The target is an HMA (heavy-metal-associated) domain-containing protein, possibly just one domain of it. The binding site covers a loop, the helix that follows it, and a neighbouring strand that leads into a short helical turn.

Target sequence: MSELTLKLDALTCPSCFIKIEKAVRKQKGVQGVEVRFNAGKVKIEFLPETVQAEALSQVVEHLGYQVLDKQIRKLGDA

Starting antibody Fv: VH: QVQLQESGPGLVKPSQTLSLTCSFSGFSDPDEAYLAGWIRQPSGKGLEWLAYIISKGETLYNPSLKSRLTISKDTSKNQVSLKITSVTAADTAVYFCARIDADDNEYWGQGTLVTVSS VL: DIQMTQSTSSLSASVGDRVTITCRASQRINNFLAWYQQKPGKAVKLLIYYASNLQSGVPSRFSGSGSGTDYTLTISSLQQEDFATYFCQQYLGFNPTFGQGTKLEIK

This is the structural model for those sequences.
């Protein structure tokens, strides 16, 4: 399992983050979504064998939100 | 039928802690992403935002009041609560809760009056 | 803080009138602007979000317009049930603020 952290444009509003959460959560292979609106970040736990980090980033950009940075890290066995 | 209902003490003495609860009913999807919050209105005055909490627990506070505010949720009771410490007469207002979903639907309670008086 | 100003606190009108209510932000808010209707003893109702989007269930006689710092709510043909107080709210970023309200009264 991996974690994708997306940094979003500072102009994004609090309710915009719940729209992003809903859209990302619908994607196959997503195990969890954590919105960090004080930091302007969305953290996504996903199965890399099922969905690619770039595809998840594109879901957010397709909604019209600019992704400024992406960070990927592998998580330990659970 | 979607409903929000505020519950509060009615009367609070100065320097005490004001506690408010918002109960949600009629929401069918327990995994729904939402934003919930508290807004207040002093008599004859405008609306003032106090705090938000998202369904996953992150909080956001009005910076001018942040040191006195705590918002929390109890998912098992379908409740969101607000505490305001060290109240004064300036905290006398009607208190509303509100909920916003990912489809831009926005729901408000009818409000509950809280009076801060000796 | 972004301050929201509604220059008119009270406005008198008759049923059938076209009414406009204005709201000015102290800085540009990128259309993150909502309009609310408040009646005594009732839940506050969202009318317009993102400056011009009509909320589901709101009559089409309500419309929103504007950009930058200047925004307008229009009621094209006033009905008896439209007499209320109207507030604008900016929600750019993480510190939302409201205008003082404009009370719409029967002439």
């Amino acid at each position: 399992m991996s974690e994708l952290t997306l940094k979003l444009d500072a102009l994004t509003c609090p309710s915009c983050f719940i729209k992003i959460e809903k859209a990302v959560r619908k994607q196959k292979g997503v195990q969890g979504v954590e919105v960090r609106f004080n930091a302007g970040k969305v953290k996504i736990e996903f199965l890399p064998e099922t969905v690619q980090a770039e595809a998840l980033s594109q879901v957010v950009e397709h909604l019209g939100y600019q992704v400024l940075d992406k960070q990927i890290r592998k998580l330990g066995d659970a | 039928q979607v409903q929000l209902q505020e519950s509060g003490p009615g009367l609070v003495k100065p320097s005490q802690t004001l506690s408010l609860t918002c109960s949600f009913s009629g929401f069918s999807d327990p995994d729904e992403a939402y934003l919930a919050g508290w807004i207040r209105q002093p008599s004859g005055k405008g609306l003032e935002w106090l705090a938000y909490i998202i369904s996953k627990g992150e909080t956001l506070y009005n910076p001018s009041l942040k040191s006195r505010l705590t918002i929390s949720k109890d998912t098992s009771k379908n409740q969101v609560s607000l505490k305001i410490t060290s109240v004064t007469a300036a905290d006398t207002a009607v208190y509303f809760c509100a909920r916003i979903d990912a489809d831009d639907n926005e729901y408000w309670g009818q409000g509950t009056l809280v009076t801060v008086s000796s | 803080d972004i301050q929201m100003t509604q220059s008119t606190s009270s406005l008198s009108a008759s049923v059938g009138d076209r009414v406009t209510i204005t709201c000015r932000a102290s800085q540009r808010i990128n259309n993150f602007l909502a309009w609310y209707q408040q009646k005594p003893g009732k839940a506050v109702k969202l009318l317009i979000y993102y400056a011009s989007n009509l909320q589901s269930g709101v009559p089409s006689r309500f419309s929103g317009s504007g950009s930058g710092t200047d925004y307008t709510l229009t009621i094209s043909s006033l009905q008896q049930e439209d007499f209320a107080t109207y507030f604008c709210q900016q929600y750019l970023g993480f510190n939302p603020t409201f205008g003082q309200g404009t009370k719409l009264e029967i002439k």

Every structure and binding outcome described here is computed, not measured. Numbering runs sequentially along each chain. Binder residues are marked heavy-chain or light-chain, and unmarked residues belong to the target. Each variant is built on and compared with the working design, the best one so far.

## Variant 1

Heavy-chain Ser55→Lys replaces a CDR-H2 serine that has no steady target contact. Introduced into this binder, it is a large predicted setback for binding and is dropped. The variant cannot be placed reliably on the target, so no contacts explain the result.

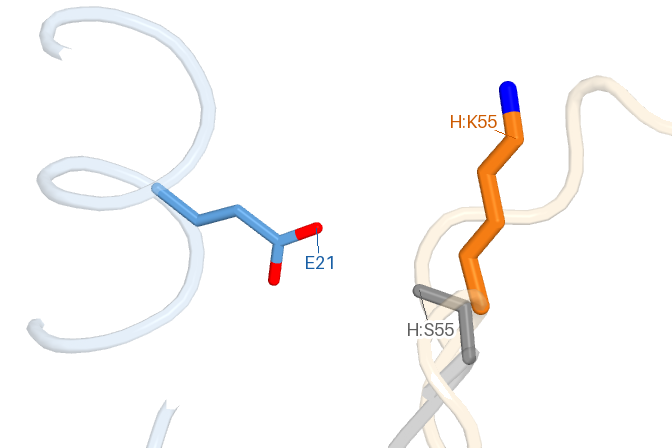
Heavy-chain Ser55→Lys near Glu21, overlaid on the earlier design's pose, with the old side chain gray, the new one orange and the target blue. Only one of the repeated predictions is pictured each time, with dashes for its possible hydrogen bonds; the description keeps to bonds found in a majority of the models.

## Variant 2

Heavy-chain Ile54→Phe comes with light-chain Gly93→Thr. The isoleucine rests against Val35 and Phe37, while the glycine grazes Thr12, Cys13 and Pro14. With both changes present, the binder's hold is predicted to tighten, and this becomes the working design.

The phenylalanine keeps both partners and adds Ile18, the threonine only brushes Pro14, and heavy-chain Leu60 gains contact with Pro14. The larger ring plausibly fills the hydrophobic space between helix and strand, although neither change is tested alone.

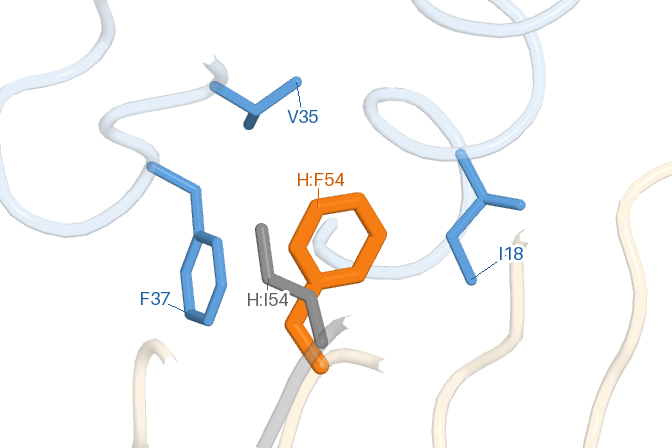
Heavy-chain Ile54→Phe with Ile18, Val35 and Phe37.

## Variant 3

Heavy-chain Leu35→Tyr alters a contact with Pro14, Ser15 and Ile18, and light-chain Tyr91→Asn alters one with Cys13. The model's verdict is severely impaired binding, so neither is kept. No dependable bound structure emerges. Crowding at the helix and lost cover over Cys13 are both possible causes.

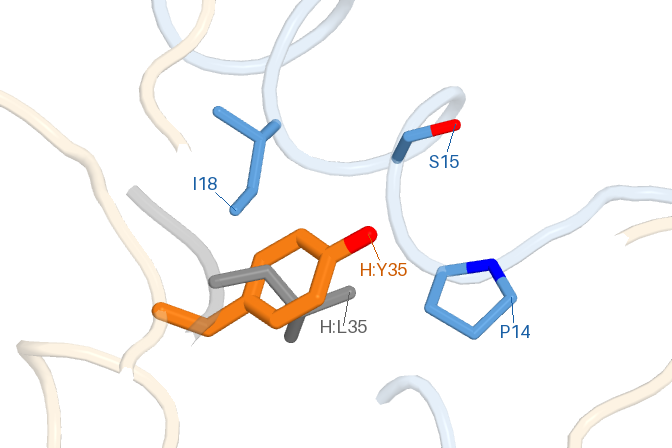
Heavy-chain Leu35→Tyr with Pro14, Ser15 and Ile18.

## Variant 4

Heavy-chain Leu60→Phe and light-chain Leu92→Ile replace leucines lying against Pro14 and Leu11, respectively. When they enter the working design, predicted binding declines, and both are dropped.

The isoleucine still meets Leu11, but the phenylalanine sits against Phe37 and Asn38 instead of Pro14. Heavy-chain Thr59 loses its backbone hydrogen bond to Asn38, suggesting that the ring disturbs this edge of the interface.

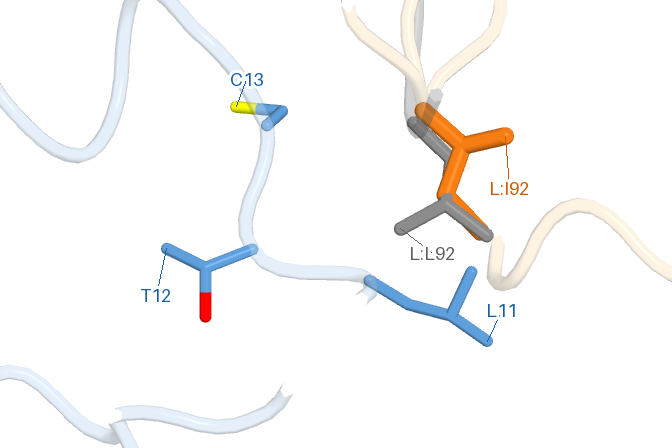
Light-chain Leu92→Ile with Leu11, Thr12 and Cys13.

## Variant 5

Heavy-chain Tyr34→Phe is paired with heavy-chain Thr59→Phe. The tyrosine skims Ile18, and the threonine's backbone hydrogen-bonds to Asn38. In this binder, the pair is a predicted setback and is not kept.

Both contacts survive, as a backbone bond often does when the side chain changes. Heavy-chain Leu60 loses Pro14, however, which may account for some of the cost.

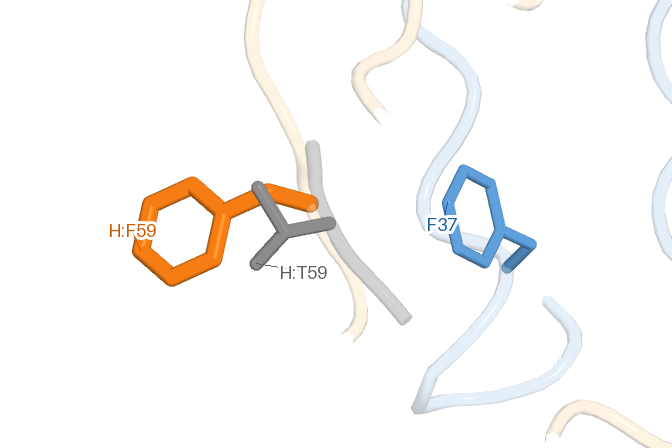
Heavy-chain Thr59→Phe near Phe37.

## Variant 6

Heavy-chain Leu60→Lys replaces a leucine resting on Pro14, and heavy-chain Ile100→Phe replaces a marginal contact with Ser15 and Ile18. Provided both are present, the hold is expected to loosen sharply, so the working design stands.

The lysine hydrogen-bonds to Asn38, the phenylalanine only grazes Ile18, and heavy-chain Tyr52 now meets Pro14. A new hydrogen bond may not repay the cost of putting a charge beside a hydrophobic patch, though the added ring could also contribute.

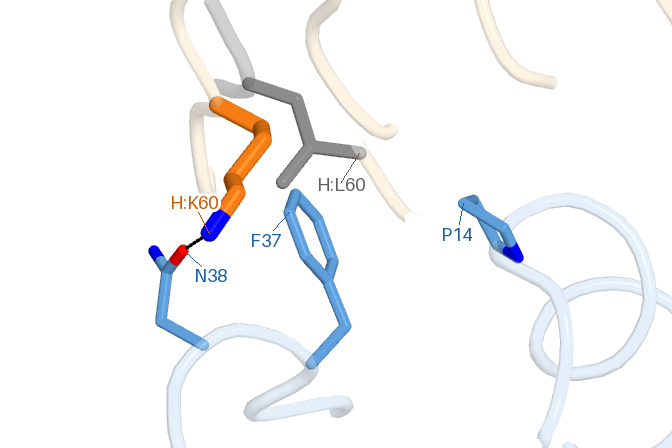
Heavy-chain Leu60→Lys with Pro14, Phe37 and Asn38.

## Variant 7

Light-chain Thr93→Val swaps a hydroxyl for a methyl on a residue that just reaches Pro14. The model indicates improved binding, and the change is carried forward.

The valine itself only brushes Leu11. Heavy-chain Ala33 gains Glu21 and heavy-chain Phe54 gains Pro14, while heavy-chain Leu35 and Ala102 lose Ile18 and light-chain Phe94 loses Pro14. The benefit may come from the whole interface settling differently.

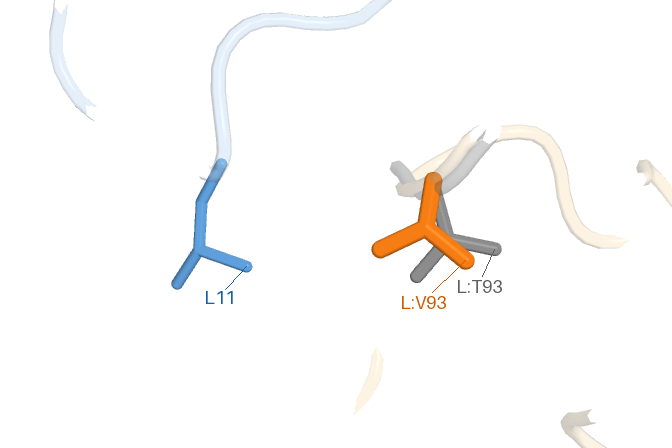
Light-chain Thr93→Val near Leu11.

## Variant 8

Heavy-chain Ala33→Pro and light-chain Phe94→Ala replace residues touching Glu21 and Phe37, respectively. When they are introduced, predicted binding improves, and both join the working design.

The proline nestles against Ile18, Glu21, Lys22 and Arg25, and the new alanine still reaches Phe37. Heavy-chain Asp29 gains a salt bridge to Arg25, heavy-chain Glu32 gains one to Lys22, and heavy-chain Lys56 no longer sits near the like charge of Arg25. Proline's rigid backbone may shape CDR-H1 to fit the helix, but the two changes cannot be separated.

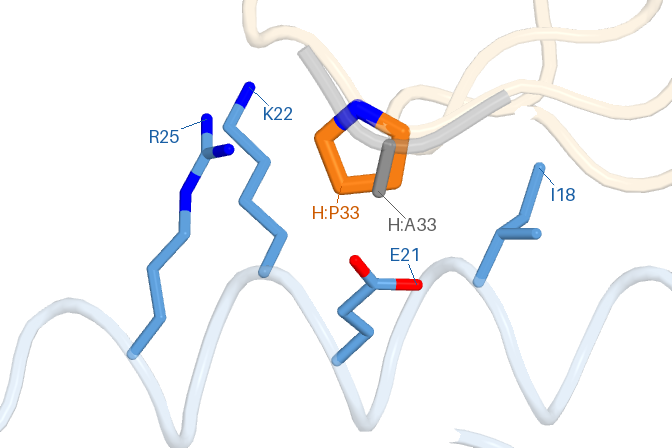
Heavy-chain Ala33→Pro with Ile18, Glu21, Lys22 and Arg25.

## Variant 9

Heavy-chain Asp31→Tyr accompanies heavy-chain Leu60→His. The aspartate's backbone hydrogen-bonds to Arg25, and the leucine lies against Pro14 and Phe37. Together they are a major predicted setback and are discarded. The modelled complex is too uncertain to interpret, though a polar histidine may suit that hydrophobic surface poorly.

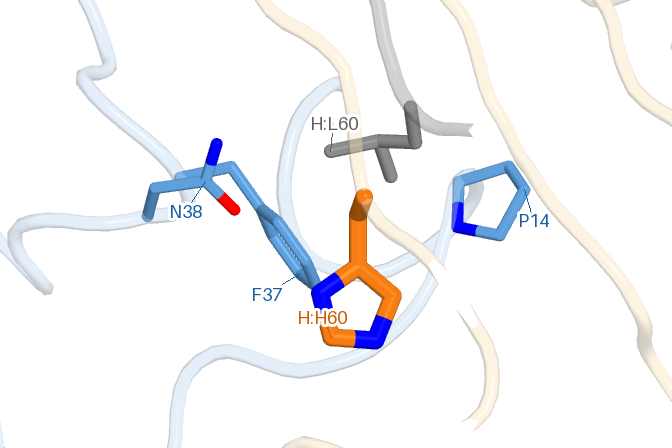
Heavy-chain Leu60→His with Pro14, Phe37 and Asn38.

## Variant 10

Heavy-chain Glu58→Phe and heavy-chain Asp104→Gln remove two negative charges. The glutamate lies along Arg36, Phe37 and Asn38, hydrogen-bonding to the backbone of the last two and to the Asn38 side chain. The aspartate forms a salt bridge with Lys19. With both changes, the predicted hold loosens greatly, and neither is kept.

The phenylalanine touches Phe37 and Asn38 without those hydrogen bonds, and the glutamine merely skims Ser15 and Lys19. Salt bridges to Glu21 and Arg25 also disappear. The lost polar pairing probably outweighs the contacts heavy-chain Leu35 gains with Ser15 and Ile18.

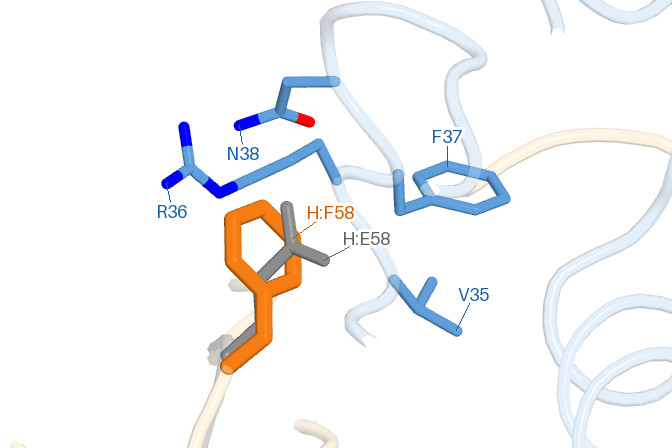
Heavy-chain Glu58→Phe with Val35, Arg36, Phe37 and Asn38.

## Variant 11

Light-chain Asn30→Ser shortens a CDR-L1 residue that hardly reaches Leu11. The model returns essentially unaltered binding, and the working design keeps asparagine. Serine makes the same faint contact, suggesting that either small polar residue suits this rim position.

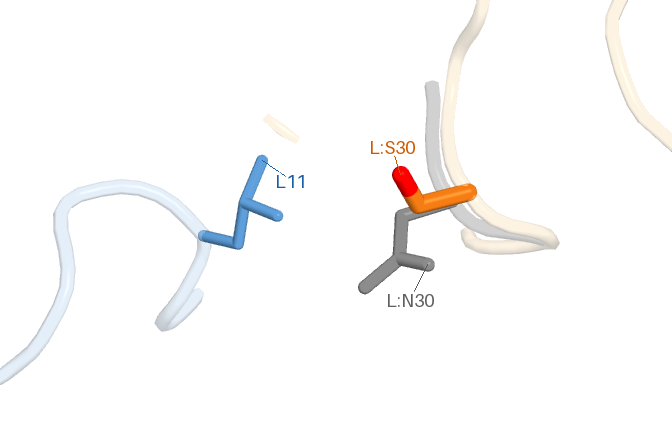
Light-chain Asn30→Ser near Leu11.

## Variant 12

Heavy-chain Phe54→Asn replaces the ring that contacts Pro14, Ile18, Val35 and Phe37, while light-chain Tyr91→Leu replaces one against Cys13. When both are introduced, predicted binding declines steeply, and they are dropped.

The asparagine retains only Phe37, and the leucine scarcely meets Cys13. Heavy-chain Pro33 and Leu60 also lose Arg25 and Pro14, respectively. Reduced hydrophobic packing at either or both changed positions is the likely cause.

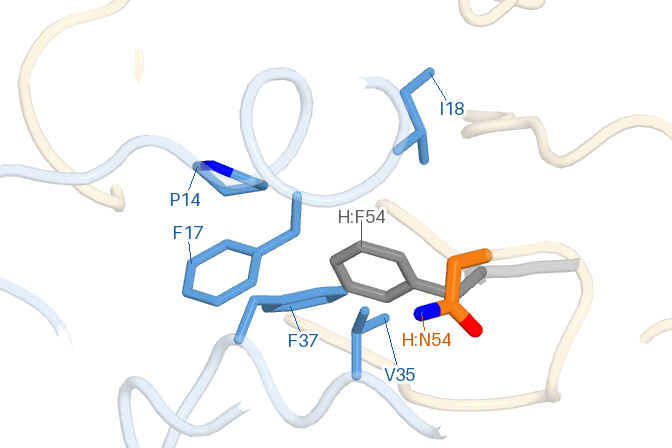
Heavy-chain Phe54→Asn with Pro14, Phe17, Ile18, Val35 and Phe37.

## Variant 13

Heavy-chain Tyr34→Leu changes a residue in only glancing contact with Ile18. Introduced into this binder, it is a large predicted setback and is not retained.

The leucine still grazes Ile18, but heavy-chain Asp29 and Asp31 lose their bonds to Arg25, and heavy-chain Glu32 no longer rests against Lys22. The aromatic ring may support the shape of CDR-H1, so that its neighbours can reach the target.

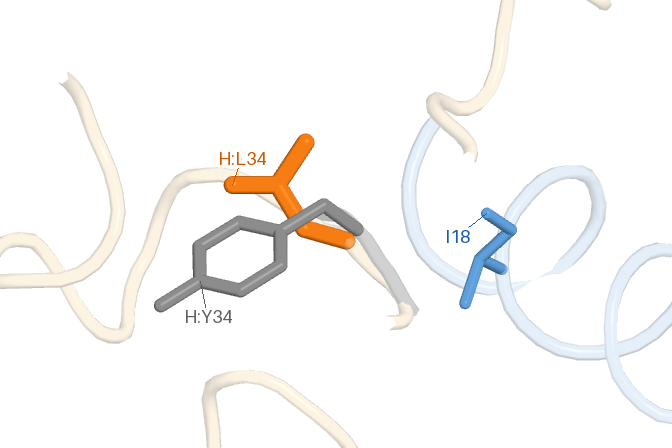
Heavy-chain Tyr34→Leu near Ile18.

## Variant 14

Heavy-chain Phe54→Met is combined with light-chain Ala94→Tyr. The phenylalanine spans Pro14, Ile18, Val35 and Phe37, and the alanine touches Phe37. With this pair present, the hold is expected to loosen, so the working design stands.

The tyrosine keeps Phe37 without adding partners, and the methionine holds only Val35. A flexible side chain, even a hydrophobic one, seems to cover this patch less well than a flat ring.

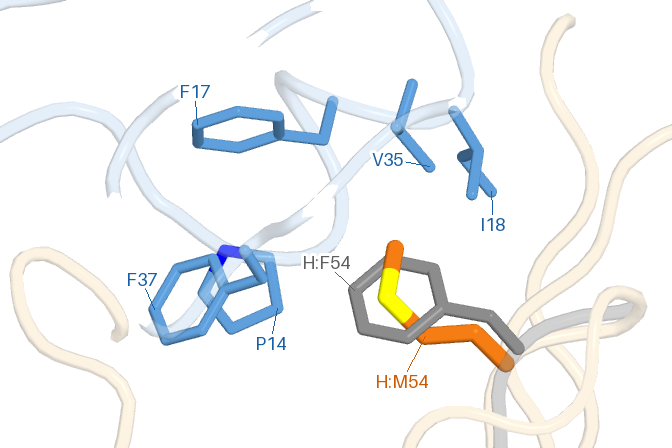
Heavy-chain Phe54→Met with Pro14, Phe17, Ile18, Val35 and Phe37.

## Variant 15

Heavy-chain Glu58→Trp replaces the glutamate that lies along Arg36 and hydrogen-bonds to Phe37 and Asn38. The computed result is strongly impaired binding, and the change is dropped.

Tryptophan touches Arg36 and bonds to the Val35 backbone, while heavy-chain Lys56 loses its bond to the Val33 backbone. An indole can donate a hydrogen bond but cannot accept them as a carboxylate does, which probably explains the lost grip on Phe37 and Asn38.

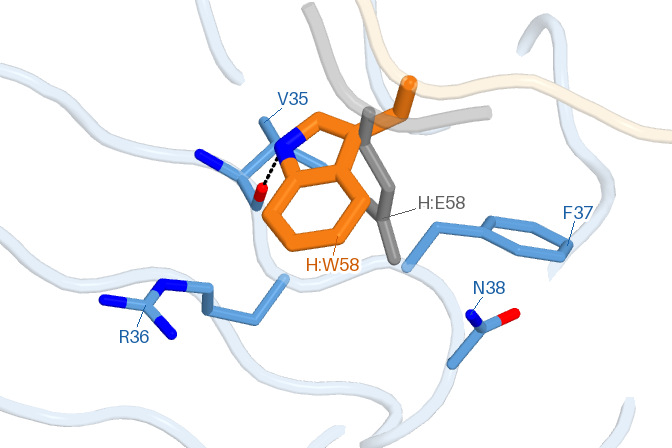
Heavy-chain Glu58→Trp with Val35, Arg36, Phe37 and Asn38.

## Variant 16

Heavy-chain Glu58→Gly removes the side chain facing Arg36, Phe37 and Asn38. When it is introduced, predicted binding falls sharply, so glutamate stays.

Glycine makes no lasting contact, and salt bridges to Glu21 and Arg25 are lost elsewhere. Since bulky and tiny replacements both fare badly, the glutamate's hydrogen bonds appear to matter more than its size.

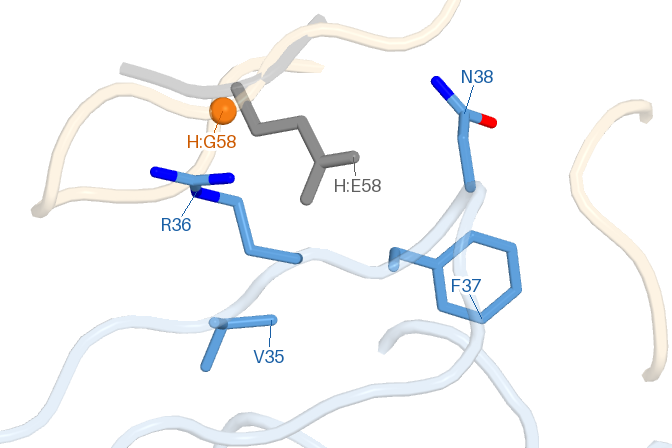
Heavy-chain Glu58→Gly with Val35, Arg36, Phe37 and Asn38.

## Variant 17

Heavy-chain Asn105→Ser and light-chain Asn53→Ser alter residues with no stable target contact. In this binder, the pair is predicted to be roughly neutral and is not adopted.

Neither serine engages the target. Heavy-chain Asp29 and Asp103 lose their respective salt bridges to Arg25 and Lys22, which suggests that these particular bridges contribute little.

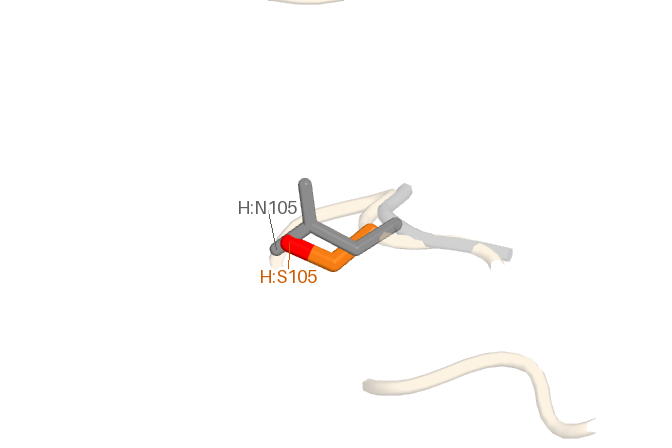
Heavy-chain Asn105→Ser, with no target residue close enough to draw.

## Variant 18

Heavy-chain Asp101→Arg reverses the charge of a CDR-H3 residue that brushes Ile18. With it present, the hold is predicted to loosen, and aspartate stays.

The arginine only skims Ile18 and Lys22. Lys22 loses its packing with heavy-chain Glu32 and Ala102 and its salt bridge to heavy-chain Asp103. A positive charge beside this lysine plausibly unsettles its surroundings.

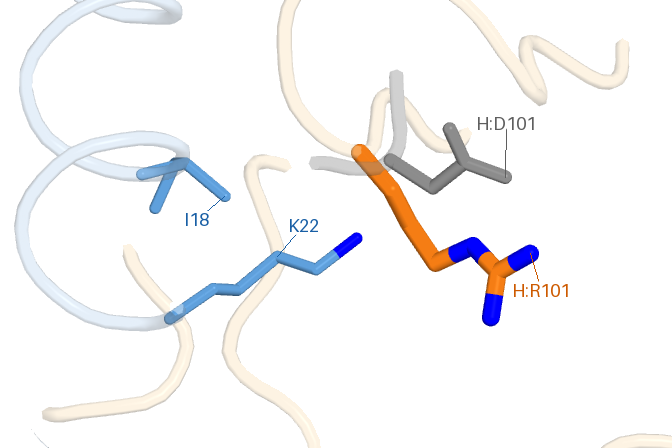
Heavy-chain Asp101→Arg with Ile18 and Lys22.

## The resulting design

The best design overall is variant 8, predicted to bind far better than the start. It carries heavy-chain Ala33→Pro and Ile54→Phe, and light-chain Gly93→Val and Phe94→Ala.

Final sequence: VH: QVQLQESGPGLVKPSQTLSLTCSFSGFSDPDEPYLAGWIRQPSGKGLEWLAYIFSKGETLYNPSLKSRLTISKDTSKNQVSLKITSVTAADTAVYFCARIDADDNEYWGQGTLVTVSS VL: DIQMTQSTSSLSASVGDRVTITCRASQRINNFLAWYQQKPGKAVKLLIYYASNLQSGVPSRFSGSGSGTDYTLTISSLQQEDFATYFCQQYLVANPTFGQGTKLEIK

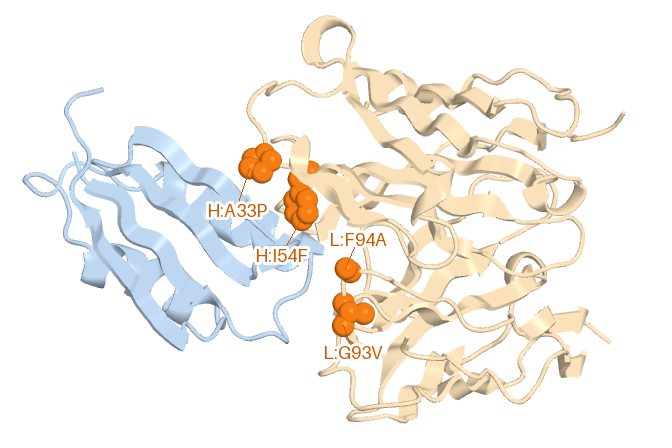
The final complex, with the target pale blue, the binder pale orange and the side chains that differ from the start as orange spheres.

## What the target wants

The predictions favor a hydrophobic centre with a polar anchor beside it. An aromatic ring at heavy-chain 54 covers Pro14, Ile18, Val35 and Phe37, flanked by leucines at heavy-chain 35 and 60. Glutamate at heavy-chain 58 supplies the anchor, hydrogen-bonding to Asn38 and the Phe37 backbone.

Along the helix, the favored design has proline at heavy-chain 33, tyrosine at heavy-chain 34, and acidic CDR-H1 and CDR-H3 residues facing Lys19, Lys22 and Arg25. Light-chain Phe32, Tyr91 and Leu92 together cover Leu11, Cys13 and Cys16. Valine is preferred to threonine at light-chain 93, and alanine suffices at light-chain 94.

The predictions argue against replacing heavy-chain Glu58 or Tyr34, and against a positive charge at heavy-chain 55 or 101. On the weaker evidence of paired changes, they also disfavor removing the rings at heavy-chain 54 and light-chain 91, or putting bulkier or polar residues at heavy-chain 35 and 60.